User: The target is small ribosomal subunit protein bS6 from an Acidobacteriota bacterium.

Target sequence: MLMKTYEVMFIIIPNAAEEEIDKVIGQMEAGVKSMQGEVVSVEKMGKRKLAYRIGKFEEGFYVLFNIKANGEVVKEFERRLRVADSVLRYITVRVDKALKRVEKVKAIRLKKVRRKSRGVQPEATATGI

Starting minibinder: GESFAERFERIMKKRAKNAKSPEEILEAAKEALKEAFREMRRRGEYFSRKEFIEQLLDVGAPYVKEAGETFDFSEFYYQ

Predicted starting complex, target first:
Amino acid sequence: MLMKTYEVMFIIIPNAAEEEIDKVIGQMEAGVKSMQGEVVSVEKMGKRKLAYRIGKFEEGFYVLFNIKANGEVVKEFERRLRVADSVLRYITVRVDKALKRVEKVKAIRLKKVRRKSRGVQPEATATGI
Amino acid sequence: GESFAERFERIMKKRAKNAKSPEEILEAAKEALKEAFREMRRRGEYFSRKEFIEQLLDVGAPYVKEAGETFDFSEFYYQ
């Protein structure tokens, strides 16, 4: 089965107890694993001010999941977020293409450093003030 | 300066002027998001991957949340 890398960020209502936040996170983790997906990381980003008010809420608790999964796992993940009473919003971004591009650029930079250092050490970056 | 949300709203107002159906509004929102990020990049302003996703969630999700769409952000993730 071909796996892709996704990041899903969602907002939980700001008055949710830590216990409820942890419960939602645990249920979402279990769902991914039960469908043969992998939870690479979960980040509790904390309360943040919303760019736009949602109902009477001016802030929310942000959570970021990084998962390796096929499209069916992602659809189910999103469905569960959509029906969860405590989840205000979510968005899914596929990030494996962007990650490959970043690694390619990093590799090019590493090759340039190695060529420069064959007989001379490279200088520090211009941000050395 | 102009926040990303303010930039998006300015562009969205223009692009959605004649959009009437939910599909036209969605397409206008997708294009406005892309244009807002391109404006940022042209000014030498960049987000980290996490900040970029946060902006999509804050500003874009009301318009695109139903799509389940994979947003290819490699164009905007340029360091």

Model: All structures and outcomes here are computed predictions, not measurements, and real binding may differ.

User: Say what the binder mutations Leu57Tyr + Ser74Asp do to the interaction with the target.

Model: Leu57, on the binder's third helix, nestles among target Met9, Phe10, Ile11, Tyr62, Arg89, Tyr90 and Ile91, while loop residue Ser74 meets target Ala98 and Arg101. The pair is predicted to loosen the interaction greatly. No reliable bound arrangement emerges, so there are no new contacts to inspect, but tyrosine may be too bulky for this largely hydrophobic pocket. The starting sequence remains the working design.

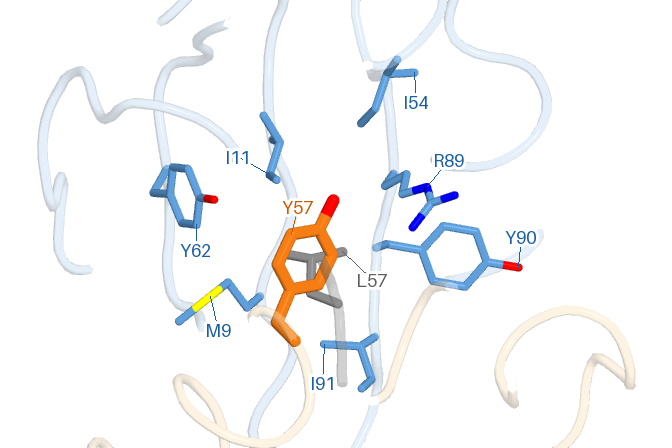
Leu57Tyr amid target Met9, Ile11, Tyr62 and Ile91, with the old side chain gray, the new one orange and target residues blue. These views use one predicted model apiece and draw its polar contacts as dashes; the text goes by what most predictions agree on, which may be fewer bonds.

User: Does Leu56Val + Phe73Met improve complementarity at the interface?

Model: Binder Leu56 grazes target Ile91 and Val93, and Phe73 lies against target Val93, Val95 and Ala98. No, predicted binding worsens, and the pair is dropped. Val56 rests on target Ile91, but Met73 keeps only Val93, and binder Tyr77 leaves target Val102. Losing the broad aromatic ring plausibly weakens the loop's hold, though either mutation could contribute.

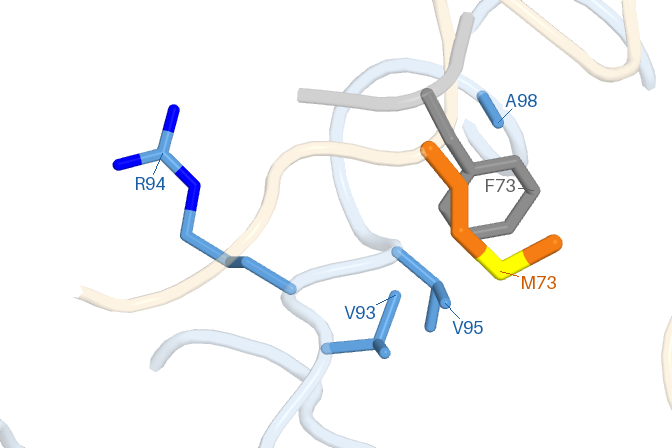
Phe73Met beside target Val93, Val95 and Ala98.

User: Would Leu57Trp + Pro62Ile hurt how this binder sticks to the target?

Model: Leu57 fills the pocket around target Met9 and Ile91, and binder Pro62 touches target Arg89. Yes, it's predicted to hurt badly, so neither is kept. The binder can no longer be placed with confidence. As with tyrosine, a large ring probably overfills the pocket.

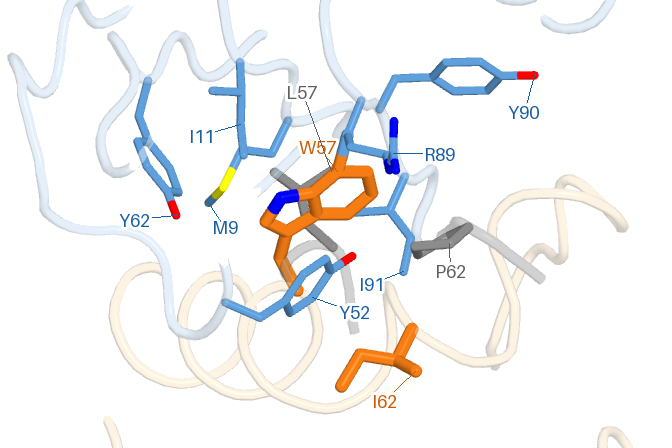
Leu57Trp + Pro62Ile near target Met9, Tyr62, Arg89 and Ile91.

User: Does the Glu23Ala + Glu54Ile variant hold on to the target more tightly?

Model: Binder Glu23 has no lasting target contact, while Glu54 touches target Met9 and Tyr62 and forms a salt bridge with Arg48. Seemingly yes, by the prediction, and this becomes the working design. Ala23 stays off the interface, and Ile54 lies against target Met9, Met45 and Arg48. A hydrophobic side chain between two methionines may be worth more than the salt bridge.

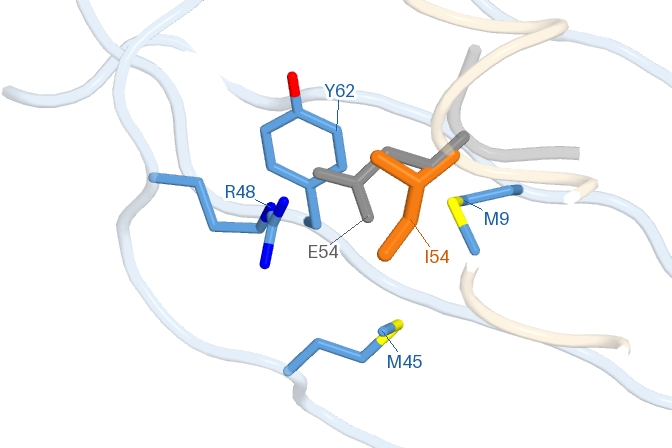
Glu54Ile among target Met9, Met45, Arg48 and Tyr62.

User: Say what Phe71Leu + Ser74Ala does to the interaction.

Model: In the binder's loop, Phe71 has no stable partner, and Ser74 touches target Ala98 and Arg101. The modelled interaction tightens, and both mutations carry forward. Leu71 makes a backbone-to-backbone hydrogen bond with target Arg94, and Ala74 sits against target Lys97 and Ala98. The smaller side chains may let the loop settle along the target's strand.

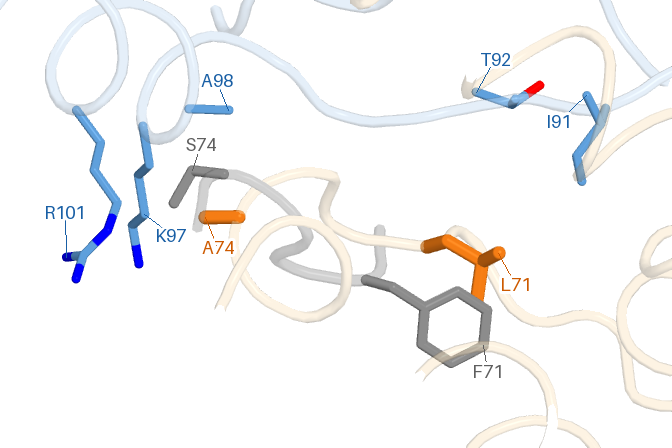
Phe71Leu + Ser74Ala with target Ile91, Thr92, Lys97 and Ala98.

User: Does Gly60Leu + Lys65Glu improve the fit at the interface?

Model: Binder Gly60 makes no consistent contact, while Lys65 now forms a salt bridge with target Glu78 and touches Tyr90 and Ile91. Yes, predicted binding improves, and both join the working design. Glu65 meets target Arg82, Leu60 has no target partner, and binder Leu71 gains target Ile91. Replacing glycine may steady the third helix, and glutamate may suit the nearby arginine, but the effects cannot be separated.

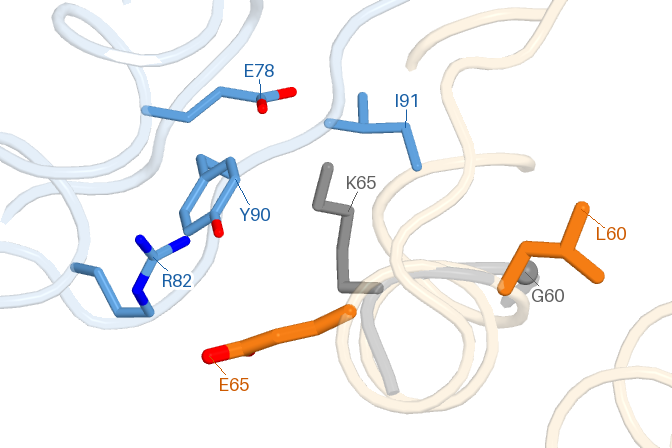
Gly60Leu + Lys65Glu with target Glu78, Arg82, Tyr90 and Ile91.

User: Would Glu9Tyr + Arg41Gln hurt how the binder sticks?

Model: Glu9, on the binder's first helix, lies against target Tyr52 and hydrogen-bonds to it, while Arg41 brushes target Ile129. No, no real effect is expected, and the working design stands. Tyr9 still touches target Tyr52 without the hydrogen bond, and Gln41 has no steady partner. Aromatic packing may make up for the lost bond.

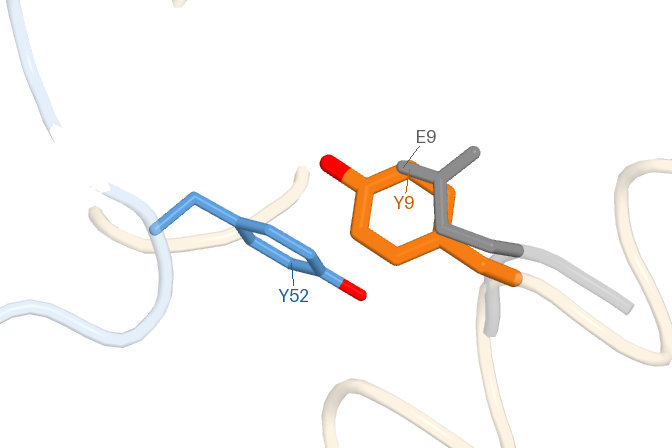
Glu9Tyr beside target Tyr52.

User: Does the Leu56Met + Leu71Val variant hold on more tightly?

Model: Binder Leu56 touches target Val93, and Leu71 touches target Ile91 while bonding to the backbone of Arg94. Seemingly not; its predicted grip stays similar, and neither is adopted. Met56 keeps the same partner, and Val71 loses Ile91 but preserves the backbone bond, which may be the more important contact.

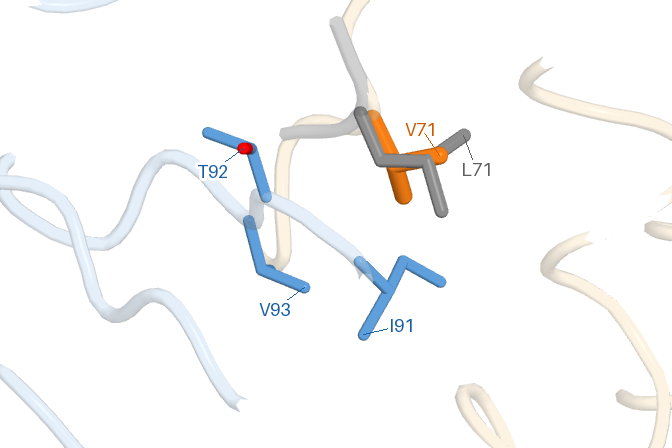
Leu71Val along target Ile91, Thr92 and Val93.

User: Say what Ala5Met + Glu65Met does to the interaction.

Model: Binder Ala5 rests on target Tyr52 and hydrogen-bonds to it through its own backbone, while Glu65 meets target Arg82. The computed interaction loosens sharply, and the pair is discarded. Met5 still touches Tyr52 but loses the bond, binder Val59 also leaves that tyrosine, and Met65 moves to target Arg89 and Tyr90. A longer residue at binder position 5 may crowd the tyrosine, though Met65 could share the blame.

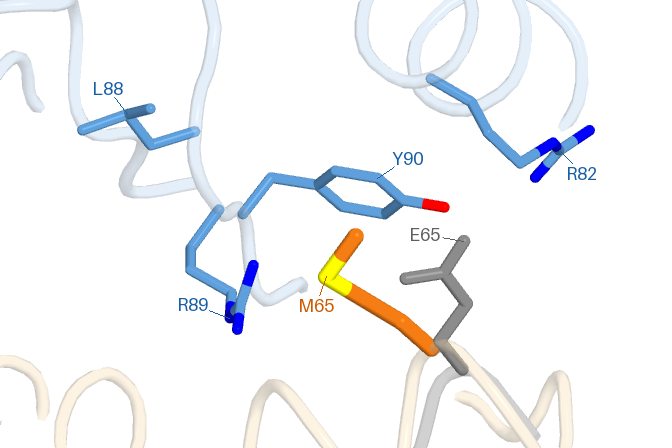
Glu65Met near target Arg82, Arg89 and Tyr90.

User: Does Glu9Ala + Leu71Phe improve complementarity?

Model: Binder Glu9 hydrogen-bonds to target Tyr52, and Leu71 engages target Ile91 and Arg94. No, predicted binding worsens greatly, so the working design is unchanged. Ala9 hardly reaches the tyrosine. Phe71 trades target Ile91 for Val93 and bonds to the backbones of Thr92 and Arg94. Lost contact with Tyr52 is a plausible cost, although the earlier gain also involved removing Phe71.

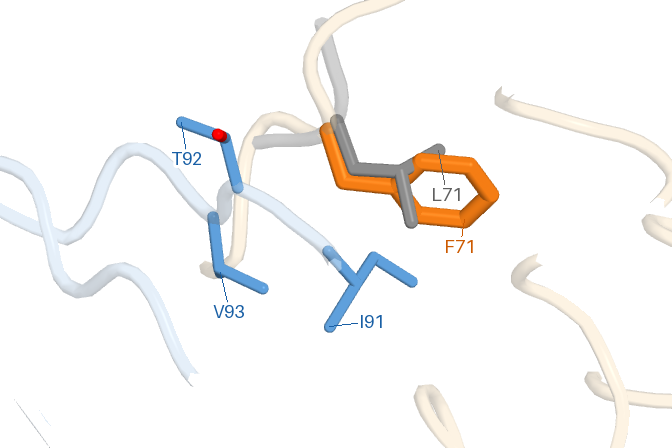
Leu71Phe along target Ile91, Thr92 and Val93.

User: Would Ala5Arg + Leu57Arg hurt how the binder sticks?

Model: Binder Ala5 sits on target Tyr52, and Leu57 occupies the hydrophobic pocket. Yes, it's predicted to hurt severely, and both are left behind. The binder shifts, with Arg5 contacting target Ala51 and Tyr52. Arg57 pairs with target Glu7 but gives up much of the pocket, and binder Arg49 and Lys50 lose their salt bridges to target Glu7 and Glu43. A charge at position 57 probably disrupts both the packing and the neighboring ion pairs.

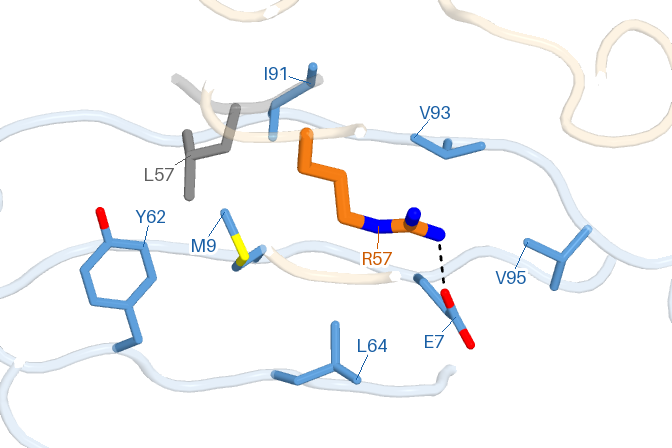
Leu57Arg with target Glu7, Met9, Ile91 and Val93.

User: Does the Leu33Ala + Pro62Leu variant grip the target more tightly?

Model: Leu33, on the binder's second helix, has no lasting target contact, and Pro62 touches target Arg89. Seemingly yes; predicted binding strengthens, making this the working design. Leu62 keeps the same partner and Ala33 has none. Elsewhere, binder Ile54 gains target Tyr62, and binder Asp72 forms a salt bridge with target Lys97, while some other contacts fade. The benefit may be indirect, since the mutated residues' own contacts don't explain it.

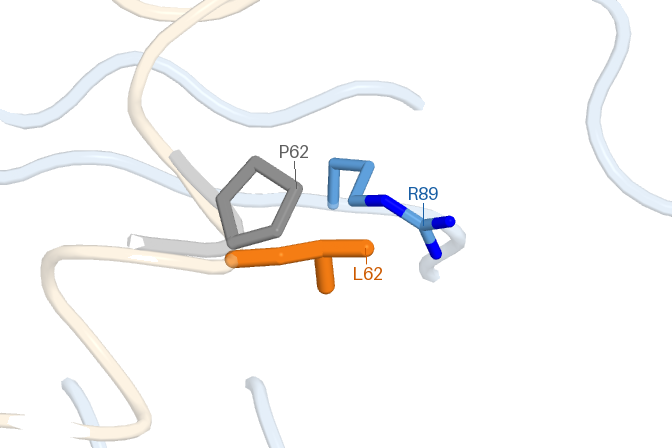
Pro62Leu beside target Arg89.

User: Say what Ile54Phe + Leu56Phe does to the interaction.

Model: Binder Ile54 contacts target Met9, Met45, Arg48 and Tyr62, while Leu56 skims target Ile91. The interaction is expected to loosen a great deal, so neither is kept. Both phenylalanines retain the old partners, leaving the loss unexplained by contacts. The rings may simply be too bulky to sit comfortably.

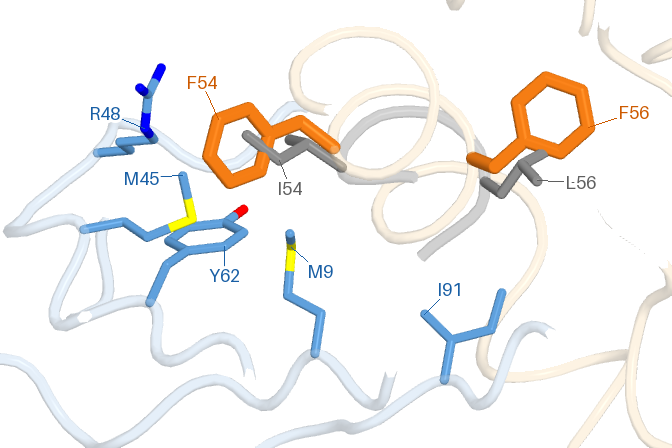
Ile54Phe + Leu56Phe with target Met9, Met45, Arg48, Tyr62 and Ile91.

User: Does Tyr46Trp + Phe47Trp improve the fit with the target?

Model: Neither of these binder loop residues touches the target consistently. No, predicted binding is essentially unchanged, and the working design stays. Trp46 reaches target Gly128, and Trp47 finds no partner. A contact at the target's far end apparently adds little.

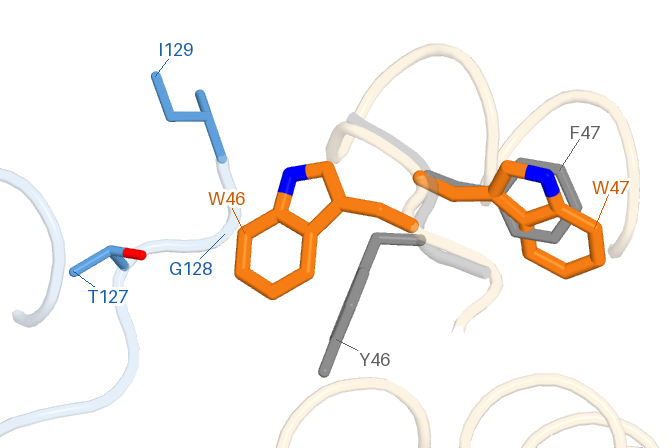
Tyr46Trp + Phe47Trp near target Thr127, Gly128 and Ile129.

User: Would Phe52Met + Leu62Pro hurt how the binder sticks?

Model: On the binder's third helix, Phe52 has no stable target partner, and Leu62 touches target Arg89. No, it's predicted to help, actually, and both carry forward. Met52 stays off the interface, and the restored Pro62 only grazes Arg89, so contacts don't account for the gain. Since position 62 changes in opposite directions in two improved variants, the accompanying mutations may matter more, perhaps through packing within the binder.

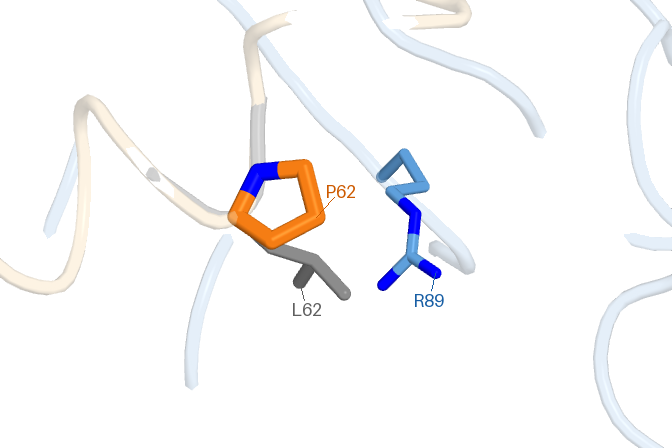
Leu62Pro beside target Arg89.

User: Does the Leu57Gln + Leu71Asp variant hold on more tightly?

Model: Binder Leu57 fills its pocket, and Leu71 lies on target Ile91 and Val93 while bonding to Arg94. Seemingly not; its predicted grip loosens drastically, and it is set aside. Gln57 hydrogen-bonds to the backbone of target Ile91 but loses Tyr62 and Arg89. Asp71 loses the backbone bond and only brushes the target's strand. Polar side chains probably suit these greasy surfaces poorly.

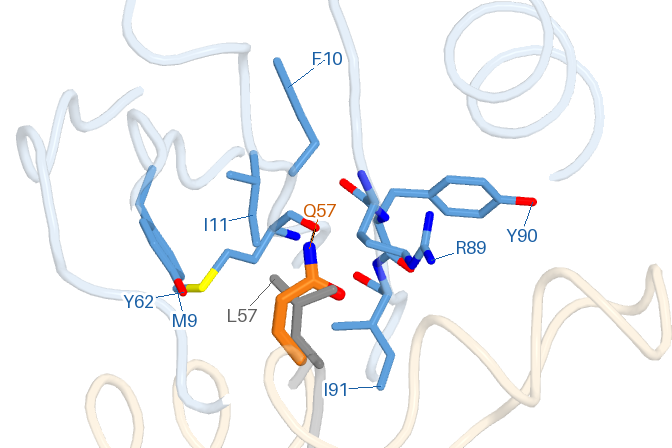
Leu57Gln amid target Met9, Ile11, Tyr62, Tyr90 and Ile91.

User: Say what Glu65Arg + Gln79Arg does to the interaction.

Model: Binder Glu65 now only skims target Arg82 and Tyr90, and Gln79 has no lasting contact. Nothing notable is predicted; the interaction holds, and neither is adopted. Arg65 lies against target Arg82 despite their like charges, and Arg79 stays free. This suggests that charge at binder position 65 matters little.

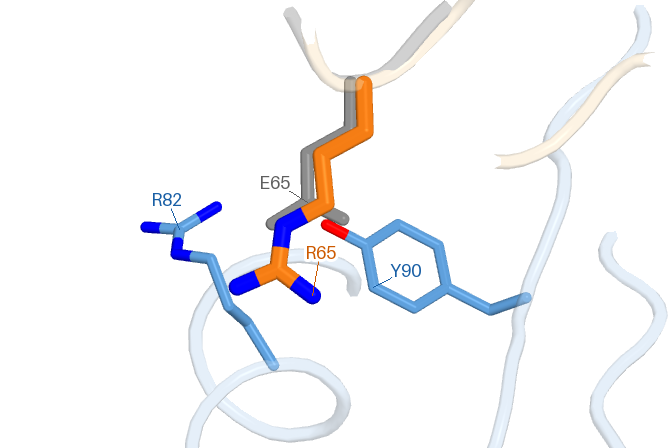
Glu65Arg near target Arg82 and Tyr90.

User: Which design comes out best overall?

Model: The best is the current working design: GESFAERFERIMKKRAKNAKSPAEILEAAKEAAKEAFREMRRRGEYFSRKEMIIQLLDVLAPYVEEAGETLDFAEFYYQ

It carries Glu23Ala + Leu33Ala + Phe52Met + Glu54Ile + Gly60Leu + Lys65Glu + Phe71Leu + Ser74Ala. It is predicted to bind far better than the start, with a confidently modelled interface.

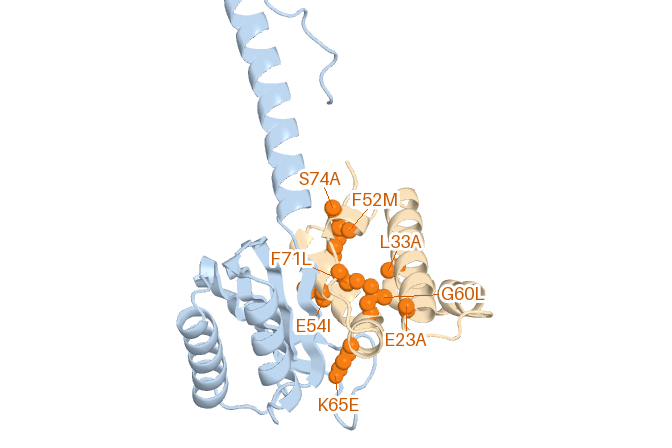
The whole final complex, with the target pale blue, the binder pale orange and side chains that differ from the start as orange spheres.

User: What does this target want from a binder?

Model: The predictions favor a helix that lays medium-sized aliphatic side chains on the target's strands. Binder Leu57 fills the pocket around target Met9, Ile11, Tyr62 and Ile91, with binder Ile53 and Ile54 alongside. Polar contacts ring this core: binder Arg49, Lys50 and Asp72 pair with target Glu7, Glu43 and Lys97, respectively, and binder Asp58 hydrogen-bonds to target Tyr62.

They also favor a binder loop in which Leu71 and Phe73 bond to the backbone of target Arg94 and cover target Ile91, Val93 and Val95, followed by a small residue at 74. Target Tyr52 appears to prefer a small residue at binder position 5 and one long enough to reach it at 9.

Because the mutations come in pairs, individual effects remain inferences. Still, the predictions argue against aromatic, polar or charged replacements for binder Leu57, phenylalanines at 54 and 56 together, aspartate or phenylalanine at 71, and removing the ring at 73.